# Side-chain recognition between a minibinder and a DUF2487 protein

The target is a DUF2487 domain-containing protein from Bacillaceae.

Target sequence: MKWTAKDVDMYQQAKEYVDTALVPCVPIGITNMKAFAEMSEHTLFIANEVERQFKGRVMLFPPLTYFVQEQIQARVYEWINMLKQAGFQHICFLTSHADIADESFVYVPALPLEHADGAYKQKVMRQQVEQVMDALVAKWTLKN

Starting binder sequence: SNESKLKKLRFKVESILTNPGIPDEVKEKIRKAYEKLIKKKNVSKEEIRKVVEYIKEQLKPYFPGGDFMLDDFEEEVLND

Here is the predicted structure of the unmutated complex.
């Protein structure tokens, strides 16, 4: 499920099955704007692939977008509160910016792949998609 | 490759078997079909397709908006 009116209509008929919210976290920096845009592209690519693999269980939300100088902890807690209130049992934030020591975050670093060959680039992307998928399966297995 | 297809199928099966909204009887049928498949030494694409079709049929009554969550299930597993 993606954040479109069509998919939301389908989600509303499947709330007991679509219990996982996936939220990309994308930074904006006014210094090194290209690097932050690349992080955002990477994060969104991984998030879209994870949603595609877990259709029927995962809702992909619009990104939590922030300036790198912001303290986002209060915003993250508010997103968790609102998404739990909507009925999502599991909430996963996806980031390429920083490894946040919080169980709701999964870190997928944006590697310098612009000059790598296409086969190696695809391998790295596939490995990171699988990392996120493994993290979601672990959440689902723990029954918390 | 068929190994890659089986890995994709594993993720989808894990998402089903861990879903509390799906009845345990249905999950047990799916678990048995999946386990029988992965015990085979050389699994053909057609054998994977048959198990995917079986899983879709078991889940069909629990997605009343139609098969929209399952429509791409076969495509997602078999297009490698």

Every structure and every effect on binding described here comes from computation, not experiment.

## The binder's first helix

The first design changes binder Phe11 to Ile, Lys12 to Phe and Met69 to Leu. Originally, Phe11 rests against target Phe54, Met133 and Asp134, Lys12 hydrogen-bonds to the target's Gln53 backbone, and Met69 contacts target Met1 and Gly56. The predicted effect on binding is strongly unfavorable. No reliable bound arrangement emerges, so the cause is unclear.

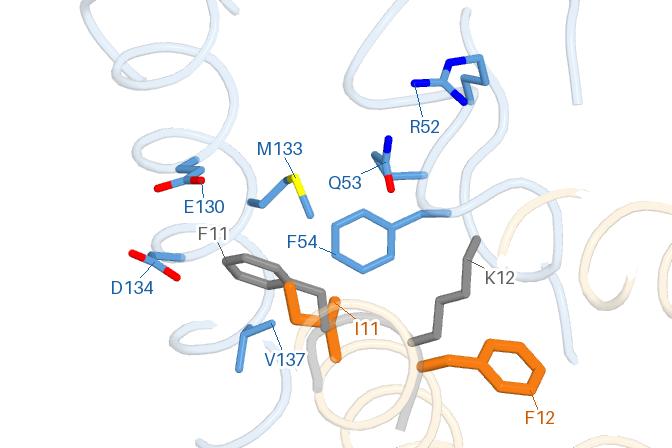
Phe11 to Ile and Lys12 to Phe near target Gln53, Phe54 and Met133, with old side chains gray, new ones orange and target residues blue. Dashes in these pictures mark polar contacts in a single prediction; the description keeps to bonds found in a majority of the models.

The next design combines Phe11 to Ile and Lys12 to Phe with Phe68 to Tyr, whose original ring lies against target Met1 and Met10. Affinity is expected to fall below that of the starting binder. Tyr68 hydrogen-bonds to target Asp7, but Ile11 loses target Asp134 and Phe12 only grazes target Gln53. The shared pair of changes may weaken the helix's hold, although neither is tested alone.

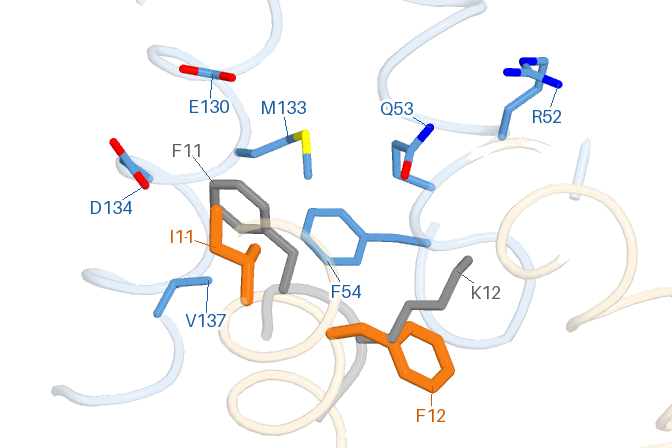
Phe11 to Ile and Lys12 to Phe beside target Gln53, Phe54 and Asp134.

Arg10 to Ile replaces a binder residue that only brushes target Asp134. The computed verdict is strongly destabilizing for binding. The binder can no longer be placed with confidence, which so slight a contact does not explain.

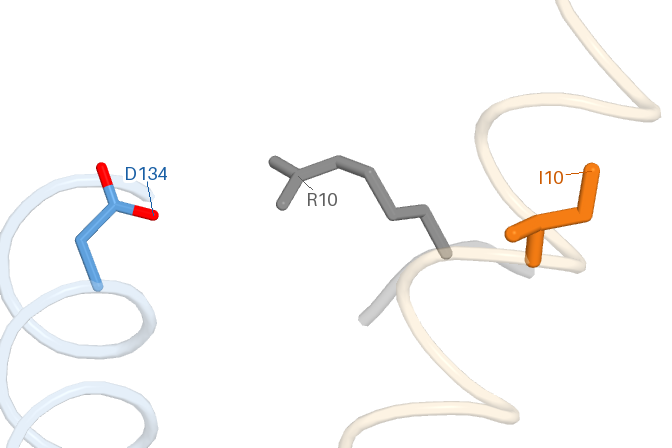
Arg10 to Ile beside target Asp134.

## The binder's later helices

Phe68 to Glu puts a charge where the binder's ring meets target Met1 and Met10. This variant is predicted to engage the target about as strongly as the starting binder, which is retained. Glu68 merely skims target Lys55, while binder Met69 gains target Gln53 and Phe54, perhaps compensating for the missing ring.

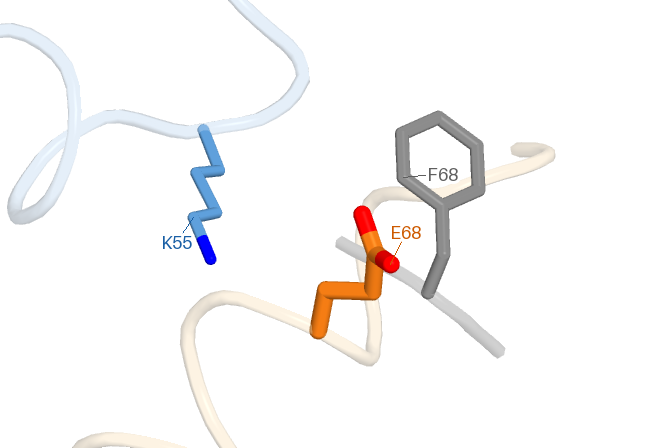
Phe68 to Glu near target Lys55, with the old binder overlaid on the new pose.

Glu76 to Phe replaces a binder residue that lies against target Arg52 and forms a salt bridge with it. In the prediction, this design roughly matches the starting binder and is not kept. Phe76 still contacts the arginine, so packing may substitute for charge pairing.

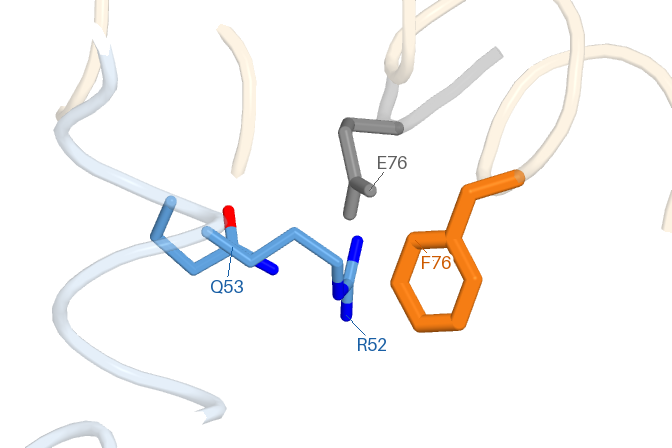
Glu76 to Phe near target Arg52 and Gln53, with the old binder overlaid.

Tyr62 to Val shrinks a binder residue that touches target Tyr17 and hydrogen-bonds to it through its own backbone. The predicted effect is favorable, and this becomes the best design so far. Val62 keeps both interactions, binder Pro64 gains target Tyr17, and binder Phe68 gains target Lys6 and Asp7. The smaller side chain may let the neighboring loop settle closer.

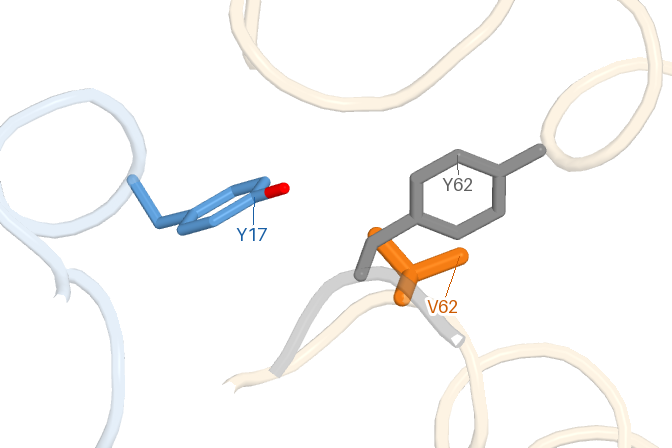
Tyr62 to Val beside target Tyr17.

## Around target Glu130 and Tyr17

With Val62 carried forward, the next design changes Ser4 to Tyr, Phe11 to Tyr and Phe63 to Tyr. Ser4 has no steady partner, Phe11 touches target Phe54, Glu130, Met133 and Asp134, and Phe63 touches target Tyr17. The set is expected to lower affinity. Tyr4 reaches target Arg126, and Tyr11 and Tyr63 hydrogen-bond to target Asp134 and the Gly56 backbone, respectively. However, binder Pro64 loses target Gln13, Ala14 and Tyr17, which may outweigh those gains.

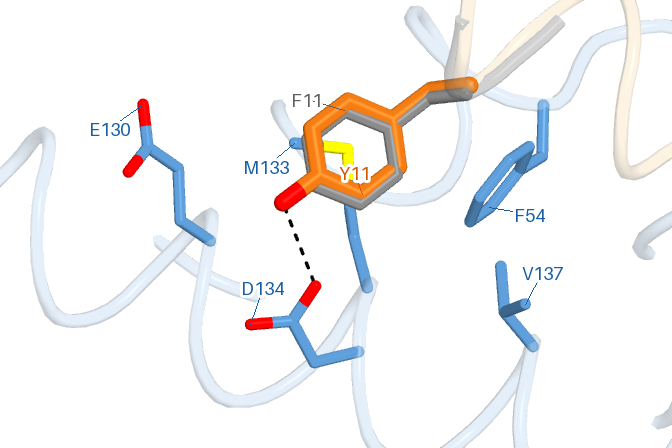
Phe11 to Tyr among target Phe54, Met133 and Asp134.

Lys7 to Arg alters the binder's salt-bridge partner for target Glu130. The computed verdict is neutral, and lysine stays. Arg7 preserves the bridge but approaches the like charge of target Arg126, possibly cancelling any benefit.

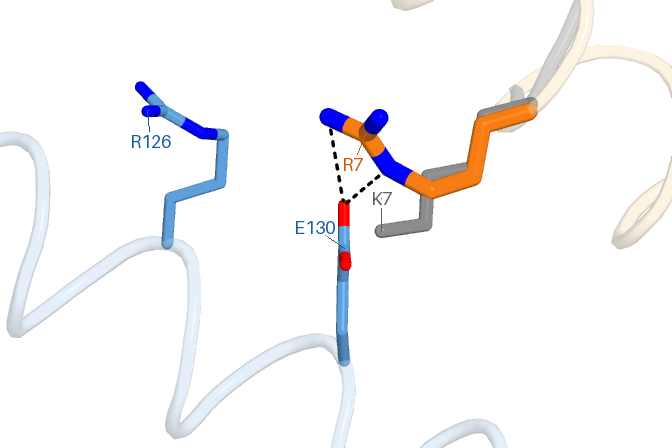
Lys7 to Arg near target Arg126 and Glu130.

Phe63 to Tyr, now alone, adds a hydroxyl to the binder ring beside target Tyr17. The variant is predicted to bind less strongly than the best design so far. Tyr63 again bonds to the target's Gly56 backbone, and binder Pro64 again loses target Gln13 and Ala14. The new hydrogen bond apparently costs more in loop packing than it returns.

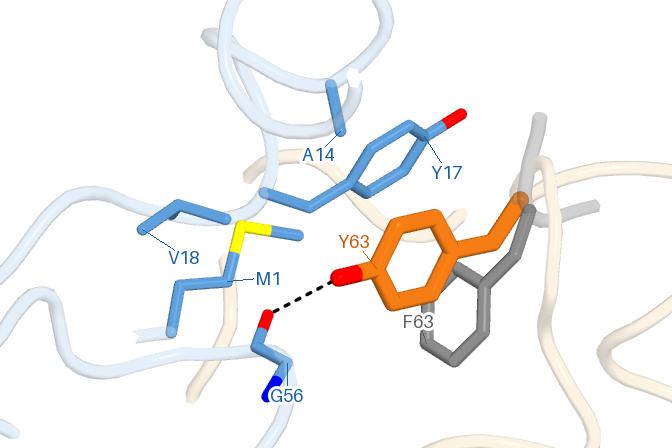
Phe63 to Tyr near target Ala14, Tyr17 and Gly56.

## The charged contacts and the loops

Lys8 to Glu, Gly65 to Asn and Glu76 to Asn come together. Binder Lys8 and Gly65 graze target Gln53 and Met10, respectively, while Glu76 bonds to target Arg52 and Gln53. The set is predicted to underperform the best design so far. Glu8 takes over the salt bridge to target Arg52, Asn76 scarcely reaches that residue, and Asn65 finds no lasting partner. Binder Pro64 again loses packing, a plausible cause that cannot be assigned to one change.

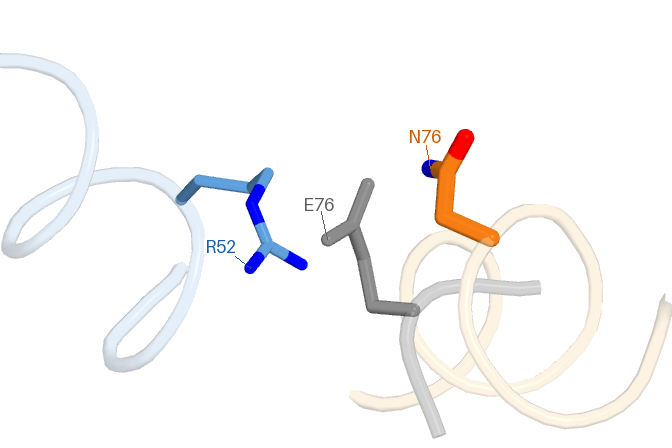
Glu76 to Asn near target Arg52, with the old binder overlaid.

Another design changes Lys7 to Leu, Gly21 to Met and Phe68 to Met. Lys7 pairs with target Glu130, Gly21 skims target Glu16 and Tyr17, and Phe68 covers target Met1, Lys6, Asp7 and Met10. The computed call is strongly unfavorable. Met21 makes fuller contact than the glycine, but Met68 shifts to target Met10 and Lys55, and Leu7 cannot form a salt bridge. Losing that bridge and some binder Pro64 packing may contribute.

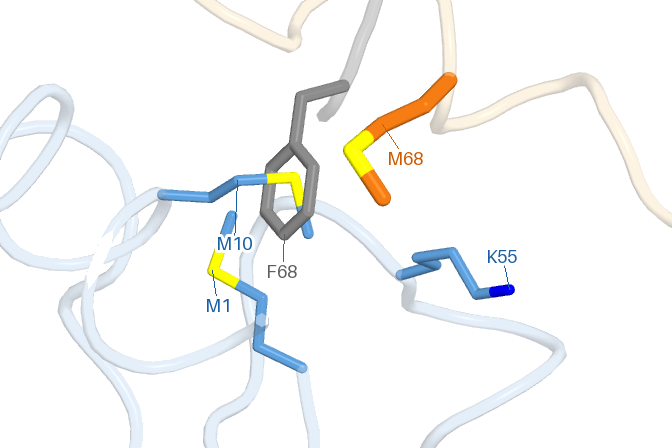
Phe68 to Met near target Met1, Met10 and Lys55, with the old binder overlaid.

## Around target Gly56, Arg57 and Trp140

Ser15 to Leu enlarges a binder residue that nestles against target Phe54 and Trp140, its backbone bonded to target Arg57. Affinity is expected to drop sharply. No dependable complex is obtained, suggesting that leucine is too bulky for this spot.

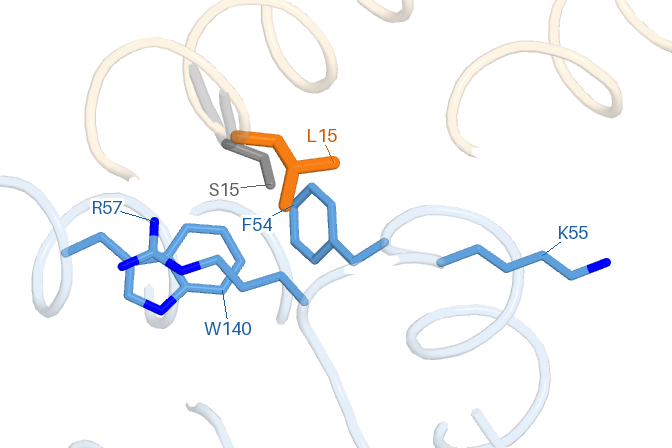
Ser15 to Leu among target Phe54, Arg57 and Trp140.

Next come Lys7 to Ile, Pro64 to Leu and Gly65 to Ile. Beforehand, Lys7 pairs with target Glu130, Pro64 lies across target Met10, Gln13, Ala14 and Tyr17, and Gly65 brushes target Met10. The modelled verdict is destabilizing for binding. Ile65 reaches target Met1, Met10, Ala14 and Gly56, but Leu64 and Ile7 make only glancing contact. The added packing seemingly cannot repay the lost proline contacts and salt bridge.

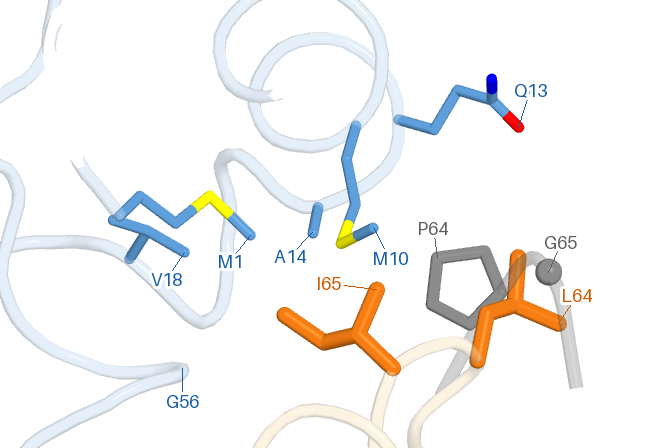
Gly65 to Ile and Pro64 to Leu near target Met10, Gln13 and Ala14, with the old binder overlaid.

Phe11 to Val, Phe63 to Trp and Met69 to Leu alter two patches. Phe11 sits by target Phe54 and Asp134, Phe63 by target Tyr17, and Met69 by target Met1, Ala14, Tyr17 and Gly56. The variant is predicted to engage far less strongly than the best design so far. Val11 keeps only target Phe54 and Met133, Leu69 moves to target Phe54, and binder Lys7 loses its salt bridge. Trp63 bonds to the target's Gly56 backbone and may disturb the loop much as tyrosine appears to.

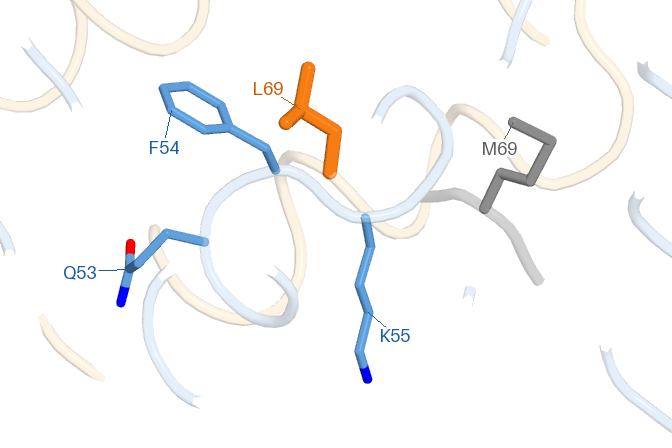
Met69 to Leu near target Gln53, Phe54 and Lys55, with the old binder overlaid.

Thr18 to Asn replaces a binder residue that touches target Trp140 and hydrogen-bonds to target Arg57 through both backbone and side chain. Its predicted standing is far below the best design so far. Asn18 contacts target Trp140 and Thr141 but keeps only the backbone bond, suggesting that threonine's precisely placed hydroxyl matters.

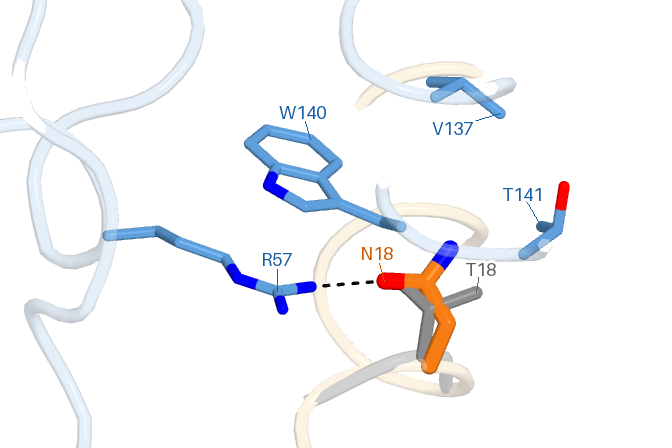
Thr18 to Asn near target Arg57, Trp140 and Thr141.

## Target Asp134 and the wider interface

Ser4 to Tyr and Phe11 to Tyr return, now with Gly65 to Val. Ser4 lacks a steady contact, Phe11 occupies the patch around target Met133, and Gly65 grazes target Met10. The predicted effect is favorable, and all three changes are carried forward. Tyr4 lies against target Arg126 and hydrogen-bonds to it, Tyr11 keeps the ring's packing while bonding to target Asp134, and Val65 contacts target Met10 and Gln13. Individual credit is uncertain, but the earlier setback with these tyrosines probably reflects Phe63 to Tyr.

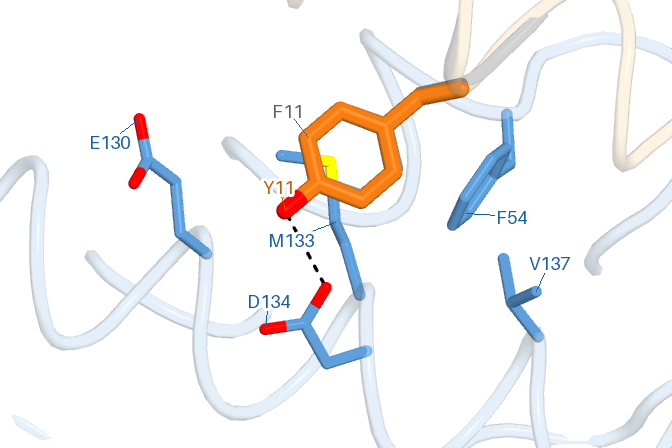
Phe11 to Tyr among target Phe54, Glu130, Met133 and Asp134.

The following design changes Tyr11 to Gly, Ile22 to Phe and Val62 to Ile. Tyr11 holds the patch just described, while Ile22 and Val62 both meet target Tyr17. Affinity is expected to fall steeply. Phe22 and Ile62 still touch that tyrosine, though the backbone bond from position 62 disappears, and Gly11 hardly reaches the target. Glycine is the likeliest cause, since it removes the ring and tends to loosen helices.

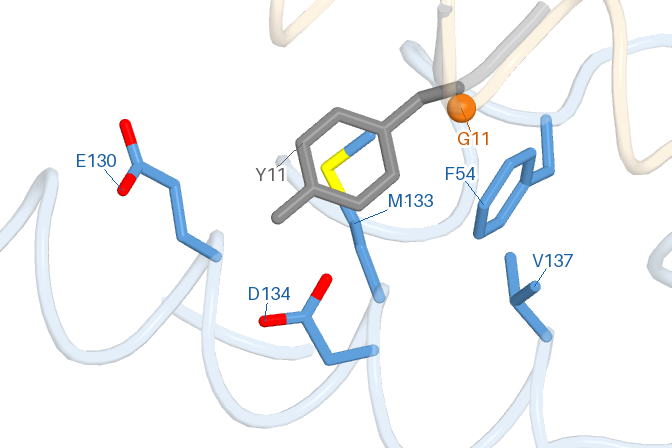
Tyr11 to Gly near target Phe54, Met133 and Val137.

Lys7 to Arg, Gly21 to Ala and Glu76 to Asn alter the binder's salt-bridge partners for target Glu130 and Arg52 and its light contact with target Glu16 and Tyr17. The computed verdict is neutral, and the changes are not kept. Arg7 retains its bridge, Asn76 loses the other, and Ala21 fits more closely against target Glu16 and Tyr17. Gains and losses may balance.

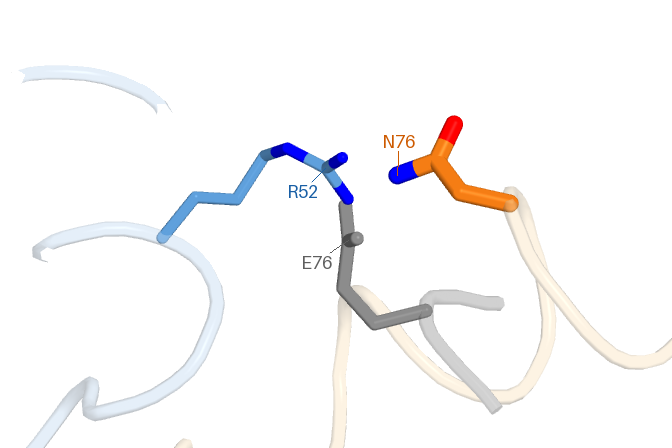
Glu76 to Asn beside target Arg52, with the old binder overlaid.

## The interface as a whole

The best design overall carries Ser4 to Tyr, Phe11 to Tyr, Tyr62 to Val and Gly65 to Val. It is predicted to bind far better than the starting binder, with a confidently modelled interface.

Final binder sequence: SNEYKLKKLRYKVESILTNPGIPDEVKEKIRKAYEKLIKKKNVSKEEIRKVVEYIKEQLKPVFPVGDFMLDDFEEEVLND

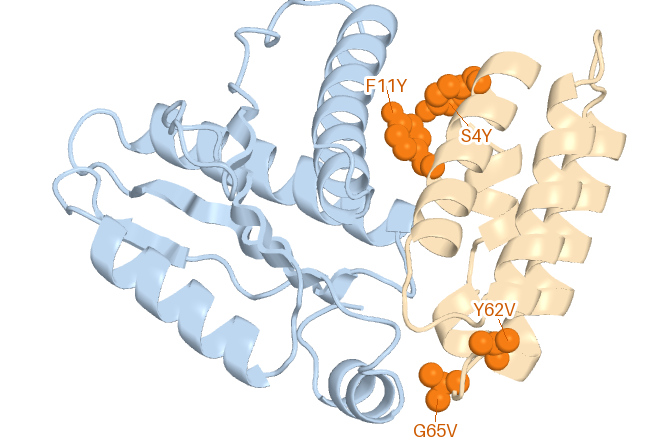
The final complex, with the target pale blue, the binder pale orange and side chains that differ from the start as orange spheres.

Along the binder's first helix, the predictions favor an aromatic ring at position 11 against target Phe54 and Met133, a small serine at 15, threonine at 18 for target Arg57, and a positive charge at 7 for target Glu130. Tyrosines at 4 and 11 and valine at 65 are favored as a group. Near target Tyr17, the preferred binder residues are Val62, Phe63 and a closely seated Pro64. Binder positions 68 and 76 appear more tolerant.

The predictions disfavor leucine at 15, asparagine at 18, isoleucine at 10 and every tested combination that removes the ring at 11. They also argue against adding a hydrogen bond at 63 when it costs the loop its packing.